# Engineering a nanobody against elongation factor 1-beta

The target was elongation factor 1-beta from a Candidatus Aenigmatarchaeota archaeon: MGQATVIVTYKITPEGLEVDIEKLKKALQKFKPQKLEIEPIAFGLNAIKMVKVLPEIEGEADKLAAEIEKLPGVQTVDIIEMTRGL

The starting nanobody was: QVQLVESGGGLVQAGGSLRLACIASGRISRIVAMAWFRQAPGKEREFVAAIIISDGSTYYGESVKGRFTISRDNAKNTVYLQMNRLKPEDTAVYFCAAEYDLDDSYDPDNREIFWGQGTQVTVSS

Folding the sequences together gives this model.
């Protein structure tokens, strides 16, 4: 039996077009995510999807969201999917 | 295809407010986002604000953040730009834009931007 985990997908929305999305993506590497993906929205705006495996502990996903919001250029961080890991 | 018609431009004193409107007609169901851009004489077209149709998310250019608000009335297929605390630097032709899904292809680059005719906003000092 493996350790109880959750697979969390975050949608990270930048403040606007002036935000360097590649620089933001690079800054997100410090959280050691399993996947980072730039998702085009419209008019040249992009969001970042970040997949992170976390311990299945109450509040852990929200704590990480709060840390991501502290990064320069981040408007919002939404948890768009959460599934149990194996 | 879509047609975009802007209105609400005019002359206003610095510190004043204007509300622009953009009415969309045609195949509006294929519009994925709407935006405002502006162009002052001798300058490149500058992004002002955008709204994403699917979720209502809004985005703003740095120079207008906190002063301008983009909003949408789905019942009238109309997008608004509320411009407050206007400055002489806001003087420009304001264009409504729609990012349009050309067909049902799954090619993410199969979108095109349609533009309105533009409406002049002049902010006197």
């Amino acid at each position: 039996m493996g350790q109880a985990t959750v697979i969390v997908t975050y949608k990270i929305t930048p403040e606007g077009l002036e935000v360097d999305i590649e620089k933001l993506k690079k800054a997100l590497q410090k959280f050691k995510p399993q996947k980072l993906e730039i998702e085009p929205i419209a008019f040249g705006l992009n969001a970042i999807k970040m997949v992170k495996v976390l311990p299945e502990i109450e509040g852990e996903a929200d704590k990480l969201a709060a840390e991501i919001e502290k990064l320069p250029g981040v408007q919002t961080v939404d948890i768009i999917e959460m599934t149990r890991g194996l | 295809q879509v047609q975009l018609v802007e209105s609400g431009g005019g002359l206003v004193q610095a510190g004043g407010s204007l509300r622009l409107a953009c009415i969309a007609s045609g195949r509006i169901s294929r519009i994925v986002a709407m935006a405002w851009f502006r162009q002052a004489p001798g300058k490149e077209r500058e992004f002002v604000a955008a709204i994403i149709i699917s979720d209502g998310s809004t985005y703003y250019g740095e120079s207008v953040k906190g002063r301008f608000t983009i909003s949408r009335d789905n019942a009238k297929n109309t997008v608004y730009l509320q411009m407050n605390r206007l400055k002489p630097e806001d003087t420009a032709v304001y264009f409504c834009a729609a990012e349009y899904d050309l067909d049902d292809s799954y090619d993410p680059d199969n979108r095109e931007i349609f533009w309105g005719q533009g409406t002049q906003v002049t902010v006197s000092s």

The binding site lay across several strands and loops of the target. Target Phe43 sat in a pocket formed by nanobody Ala33 and Ala35 in CDR1, Phe37 in the framework, and Ala97, Glu99 and Ile113 in CDR3. Beside it, CDR2 covered target Thr13, Ile41 and Leu45. Numbering runs sequentially along each chain and follows no antibody scheme.

All structures and outcomes came from computational prediction, and none from an assay. Each nanobody mutant was built from and compared with the incumbent, the best design up to that point.

## CDR2 and the pocket rim

The first mutant combined Ile52→Tyr and Tyr59→Lys in CDR2. Ile52 had rested against target Ile41, and Tyr59 against target Thr13, Ile41 and Leu45. Computed binding went down sharply. No reliable complex emerged, but trading an aromatic ring for a charge beside hydrophobic residues was a plausible cost, as was crowding at position 52.

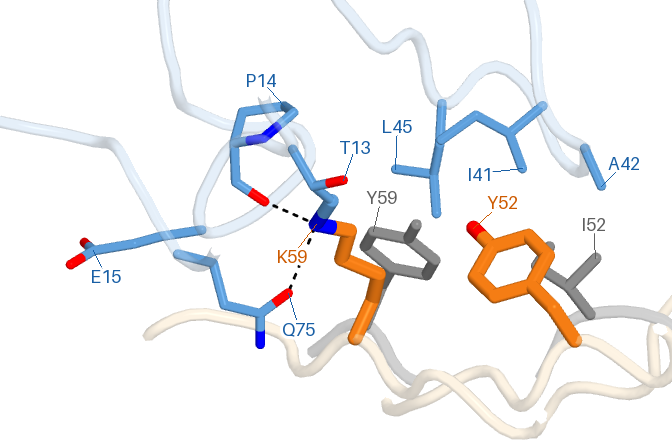
Ile52→Tyr and Tyr59→Lys near target Thr13, Ile41 and Leu45, with old side chains in gray, new ones in orange and target residues in blue. In every panel, a dashed line is a polar contact in that particular model; the text counts only contacts that most of the models share.

Tyr59→Leu removed the same ring and came with Glu99→Leu. Glu99 had lain against target Ala42 and Phe43 and hydrogen-bonded to the latter's backbone. The pair was predicted to weaken binding. The new contacts were uncertain, although a leucine side chain could not have kept that hydrogen bond.

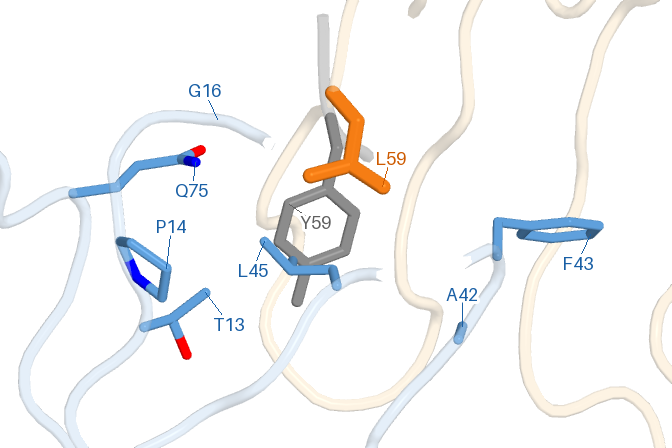
Tyr59→Leu beside target Thr13, Ala42 and Leu45.

Glu99→Tyr replaced that glutamate again, together with Ala50→Val in CDR2, where alanine had only grazed target Phe43 and Leu45. This mutant was predicted to be harmful. It could not be placed reliably on the target; either added bulk or loss of the backbone-binding carboxylate may have been responsible.

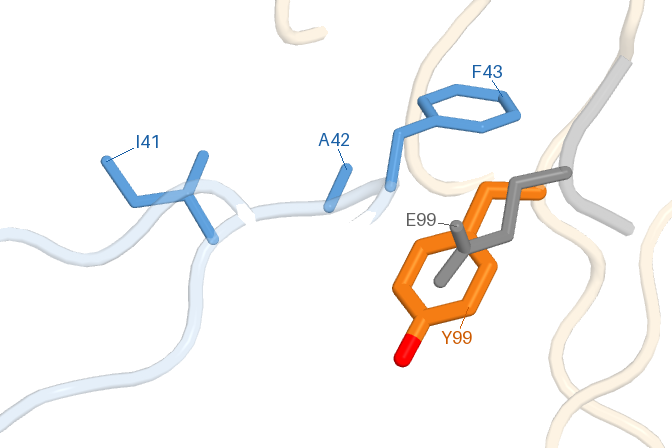
Glu99→Tyr beside target Ile41, Ala42 and Phe43.

Thr58→Ser and Tyr59→Trp altered CDR2 neighbors, the first lightly touching target Gln75 and the second covering target Thr13, Ile41 and Leu45. Computed binding went up, and both substitutions entered the incumbent. Ser58 remained marginal, while Trp59 lay against target Gly16, Ala42 and Leu45. The broad indole ring probably suited a surface where glycine and alanine left room, though this pair alone could not assign the credit.

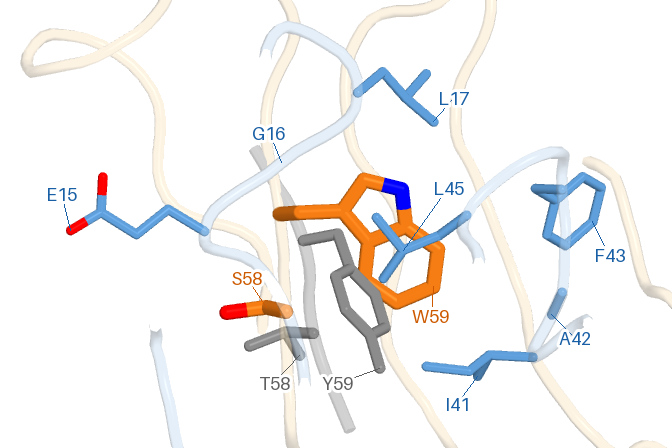
Thr58→Ser and Tyr59→Trp near target Gly16, Ala42 and Leu45.

## In and around the Phe43 pocket

Ala35→Pro changed a residue touching target Phe43, and the accompanying Pro108→Glu changed a CDR3 residue touching target Pro40. Together they were predicted to impair binding severely, and no dependable arrangement was found. Proline, which lacks a backbone NH, may have distorted the pocket, while glutamate may have matched the nonpolar Pro40 ring poorly.

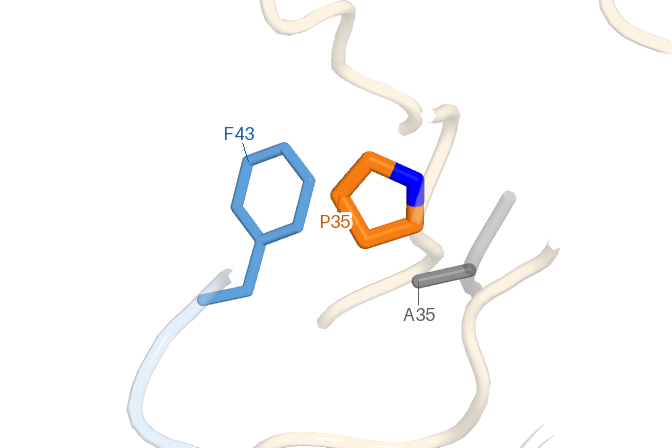
Ala35→Pro beside target Phe43.

The next mutant joined Ala50→His, at a glancing contact with target Phe43, to Pro108→Thr, opposite target Pro40. Computed binding fell. His50 pressed against target Phe43 and Leu45, and Thr108 still met Pro40. Nanobody Trp59, however, left target Gly16 and Ala42 for Thr13 and the Pro14 backbone, suggesting that histidine gained its contacts by displacing a useful neighbor.

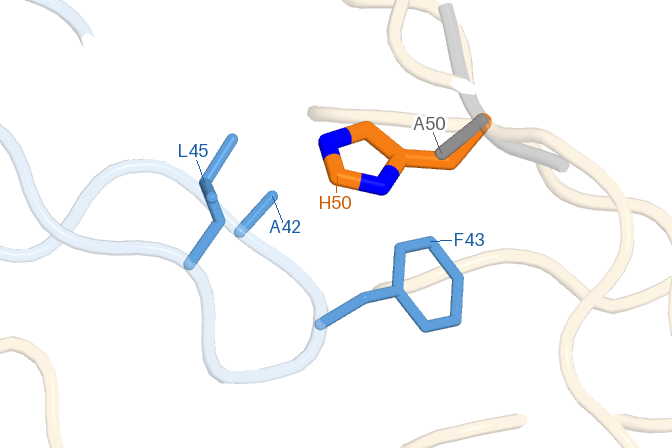
Ala50→His near target Ala42, Phe43 and Leu45.

Ala35→Thr and Ala97→Val replaced two methyl groups that had touched target Phe43. They were predicted to weaken binding greatly. The complex was too uncertain to interpret, but two beta-branched side chains could have left too little space for the phenyl ring.

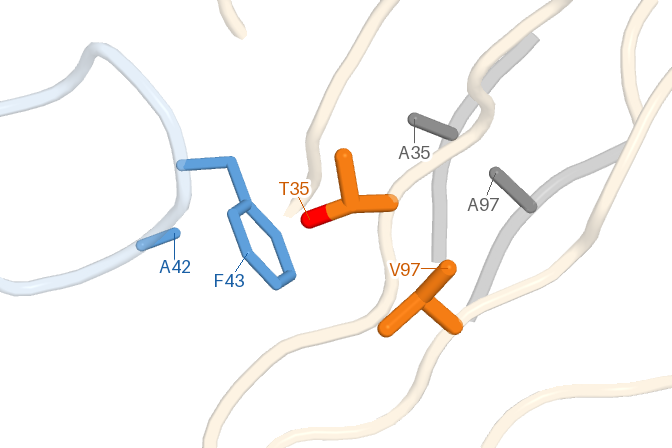
Ala35→Thr and Ala97→Val near target Ala42 and Phe43.

Ala97→Tyr and Ile113→Val enlarged one CDR3 contact with target Phe43 and shortened another. The combination was predicted to be very harmful, leaving no trustworthy binding geometry. Tyrosine may have occupied the space needed by the target's own ring, and removing one carbon at position 113 was unlikely to compensate.

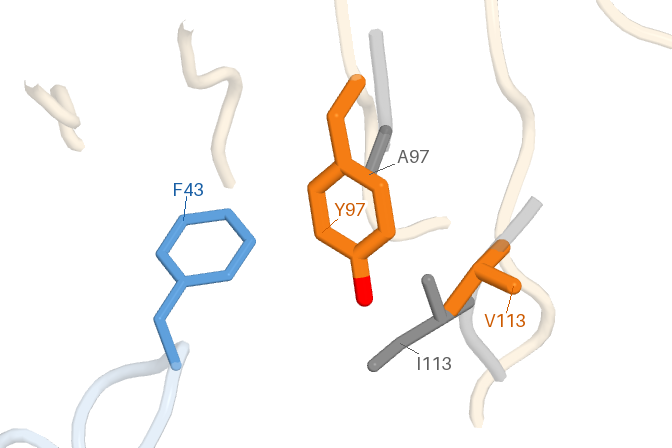
Ala97→Tyr and Ile113→Val around target Phe43.

Ala33→Arg, made alone, changed another alanine lying against target Phe43. Computed binding dropped steeply. Although the new contacts could not be established, a long, charged side chain probably fitted badly where a methyl group had met the ring.

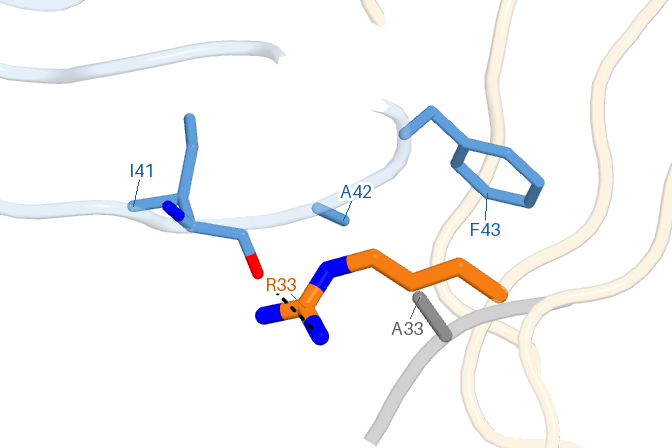
Ala33→Arg near target Ile41, Ala42 and Phe43.

Met34→Pro affected a CDR1 residue that had scarcely reached target Phe43. It was predicted to impair binding. Pro34 was equally peripheral, but nanobody Ala97 lost its contact with Phe43, and nanobody Asp55 approached the like-charged target Asp78. A change in the pocket's supporting structure seemed likely.

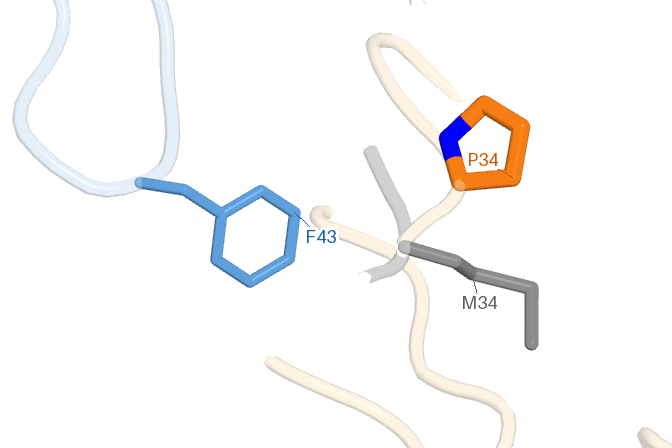
Met34→Pro beside target Phe43.

Ala98→Leu enlarged a CDR3 residue with similarly faint contact to target Phe43. Computed binding went down. Leucine also only brushed the ring, so the contacts did not explain the loss.

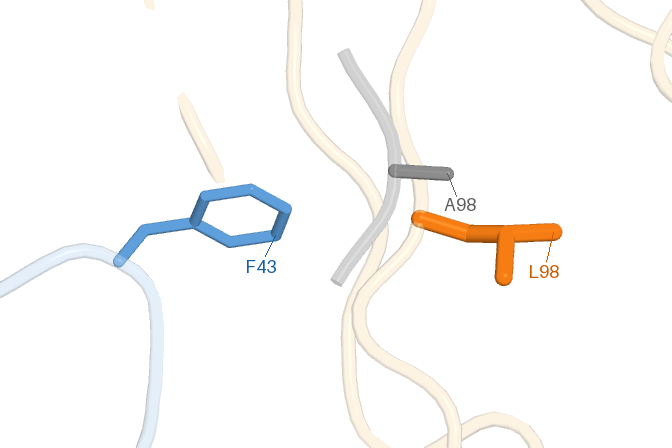
Ala98→Leu beside target Phe43.

Met34→Phe and Ser58→Tyr introduced aromatic rings where the old residues had skimmed target Phe43 and Gln75, respectively. The pair was predicted to be harmful. Phe34 stayed marginal, and Tyr58 made a backbone hydrogen bond to Gln75. Nanobody Trp59 lost target Gly16, and framework Lys65 switched its salt bridge from target Glu18 to Glu15, perhaps reflecting a less favorable seating.

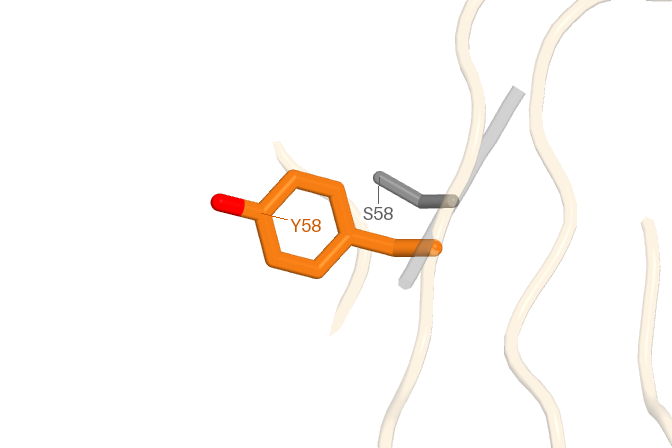
Ser58→Tyr, with no target residue near enough to be drawn.

Ala97→Leu and Pro108→Ser altered the CDR3 contacts with target Phe43 and Pro40. Computed binding declined. Both new residues kept those partners, but nanobody Phe37 lost Phe43 and Trp59 lost target Gly16. Leucine may have kept the phenyl ring from settling fully into its pocket.

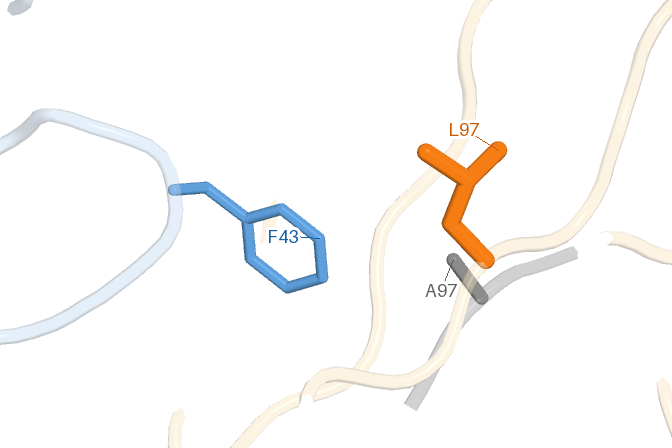
Ala97→Leu beside target Phe43.

## CDR2 and the neighboring target strands

Ser57→Lys lengthened a CDR2 residue that had made no consistent target contact. It was predicted to strengthen binding and was carried into the incumbent. Lys57 lay along target Thr13 and Thr76, hydrogen-bonded to Thr76 and formed a salt bridge with target Asp78. Nanobody Ser58 also gained a backbone hydrogen bond to target Gln75. The longer side chain apparently spanned a gap that serine had left open.

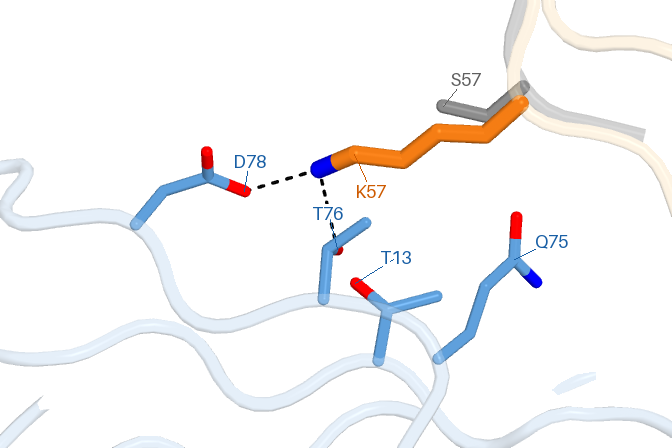
Ser57→Lys near target Thr13, Gln75, Thr76 and Asp78.

Trp59→Tyr restored the original residue where tryptophan now covered target Gly16, Leu17, Ala42 and Leu45. Computed binding went down sharply. Tyrosine touched target Thr13, Gly16 and Leu45 but missed Leu17 and Ala42, and nanobody Lys57 lost Thr13. This single substitution showed the predicted value of tryptophan, probably owed to its wider nonpolar face.

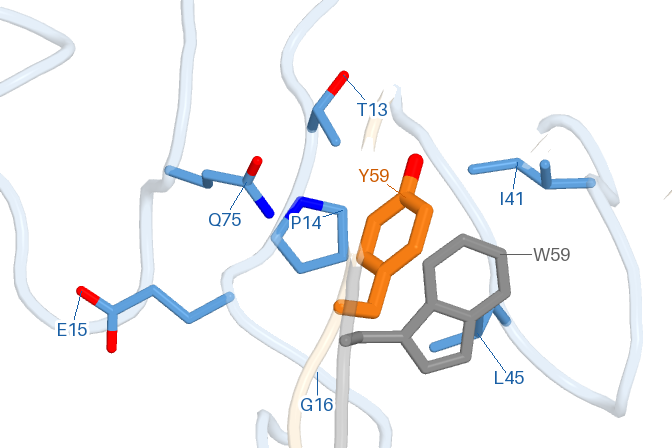
Trp59→Tyr near target Thr13, Gly16 and Leu45.

Ala50→Arg replaced a methyl group that, in this incumbent, rested against target Phe43. It was predicted to impair binding greatly. Arg50 hydrogen-bonded to the backbone of target Ala42 and Phe43 and touched Phe43 and Leu45. Yet nanobody Phe47 and Trp59 both lost target Leu17, and Trp59 also left Gly16. As with histidine, bulk here seemed to disturb more valuable packing nearby.

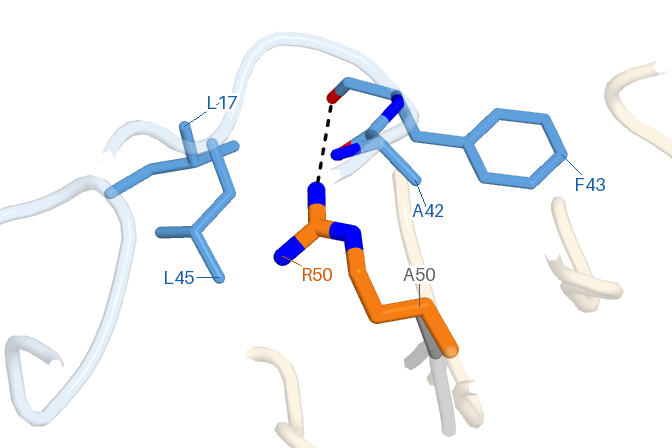
Ala50→Arg among target Leu17, Ala42, Phe43 and Leu45.

Lys57→Gln removed the charge from the residue contacting target Thr13, Thr76 and Asp78. It was predicted to be harmless but offered no clear gain, so the incumbent kept lysine. Gln57 lay against Thr13 and hydrogen-bonded to both threonines. Reach and hydrogen bonding therefore appeared sufficient without the salt bridge.

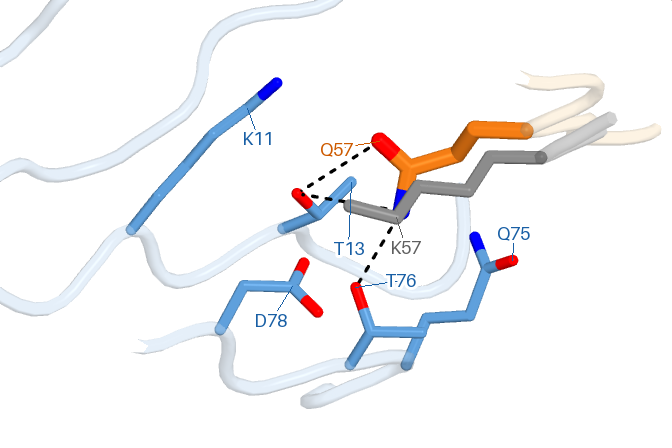
Lys57→Gln near target Thr13, Thr76 and Asp78.

Trp59→Tyr was then combined with Arg111→Trp in CDR3. Trp59 had covered the patch around target Leu17 and Ala42, and Arg111 had hydrogen-bonded to the backbone of target Ile41. The mutant was predicted to be very harmful. Tyr59 met target Thr13, Leu45 and Gln75, Trp111 only grazed Ile41, and nanobody Lys57 lost its packing against both threonines. Because Trp59→Tyr alone had been so costly, the effect of position 111 remained unclear.

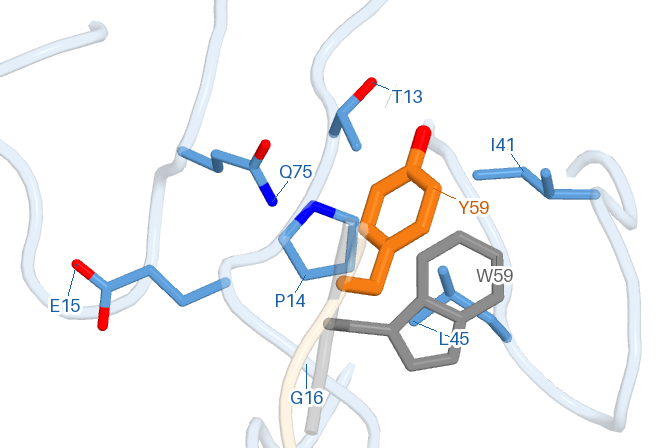
Trp59→Tyr near target Thr13, Leu45 and Gln75.

## The interface as a whole

The best design carried Ser57→Lys, Thr58→Ser and Tyr59→Trp. It was predicted to bind far better than the starting nanobody, with moderate confidence in the modelled interface.

Its sequence was: QVQLVESGGGLVQAGGSLRLACIASGRISRIVAMAWFRQAPGKEREFVAAIIISDGKSWYGESVKGRFTISRDNAKNTVYLQMNRLKPEDTAVYFCAAEYDLDDSYDPDNREIFWGQGTQVTVSS

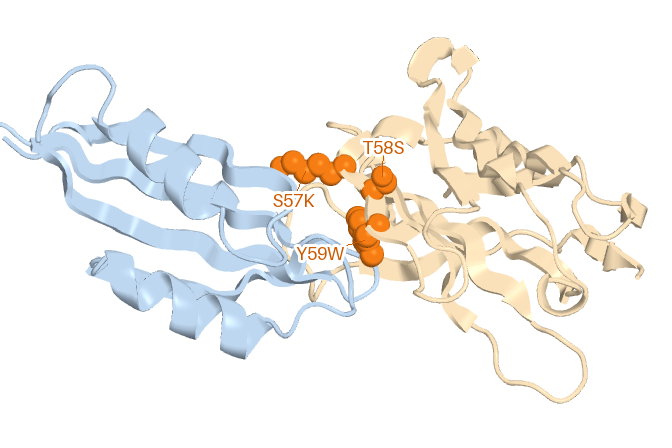
The final complex, with the target in pale blue, the nanobody in pale orange and the side chains changed from the start as orange spheres.

The predictions favored a binder that left room for target Phe43, with alanines at 33, 35, 50 and 97 alongside Phe37 and Ile113. Every mutant that enlarged one of those alanines lowered computed binding, although only the arginines at 33 and 50 were tested alone. Keeping binder Met34 and Ala98 was also favored, despite their slight contact. Binder Glu99 and Arg111 supplied hydrogen bonds to the target backbone, and Pro108 met target Pro40, but their individual contributions were never isolated.

In CDR2, the predictions favored tryptophan at 59, spread over target Gly16, Leu17, Ala42 and Leu45, and a long hydrogen-bonding side chain at 57, either lysine or glutamine, reaching target Thr13 and Thr76. They disfavored proline at 34, added bulk in the pocket, and new contacts gained at the expense of the packing around binder Trp59.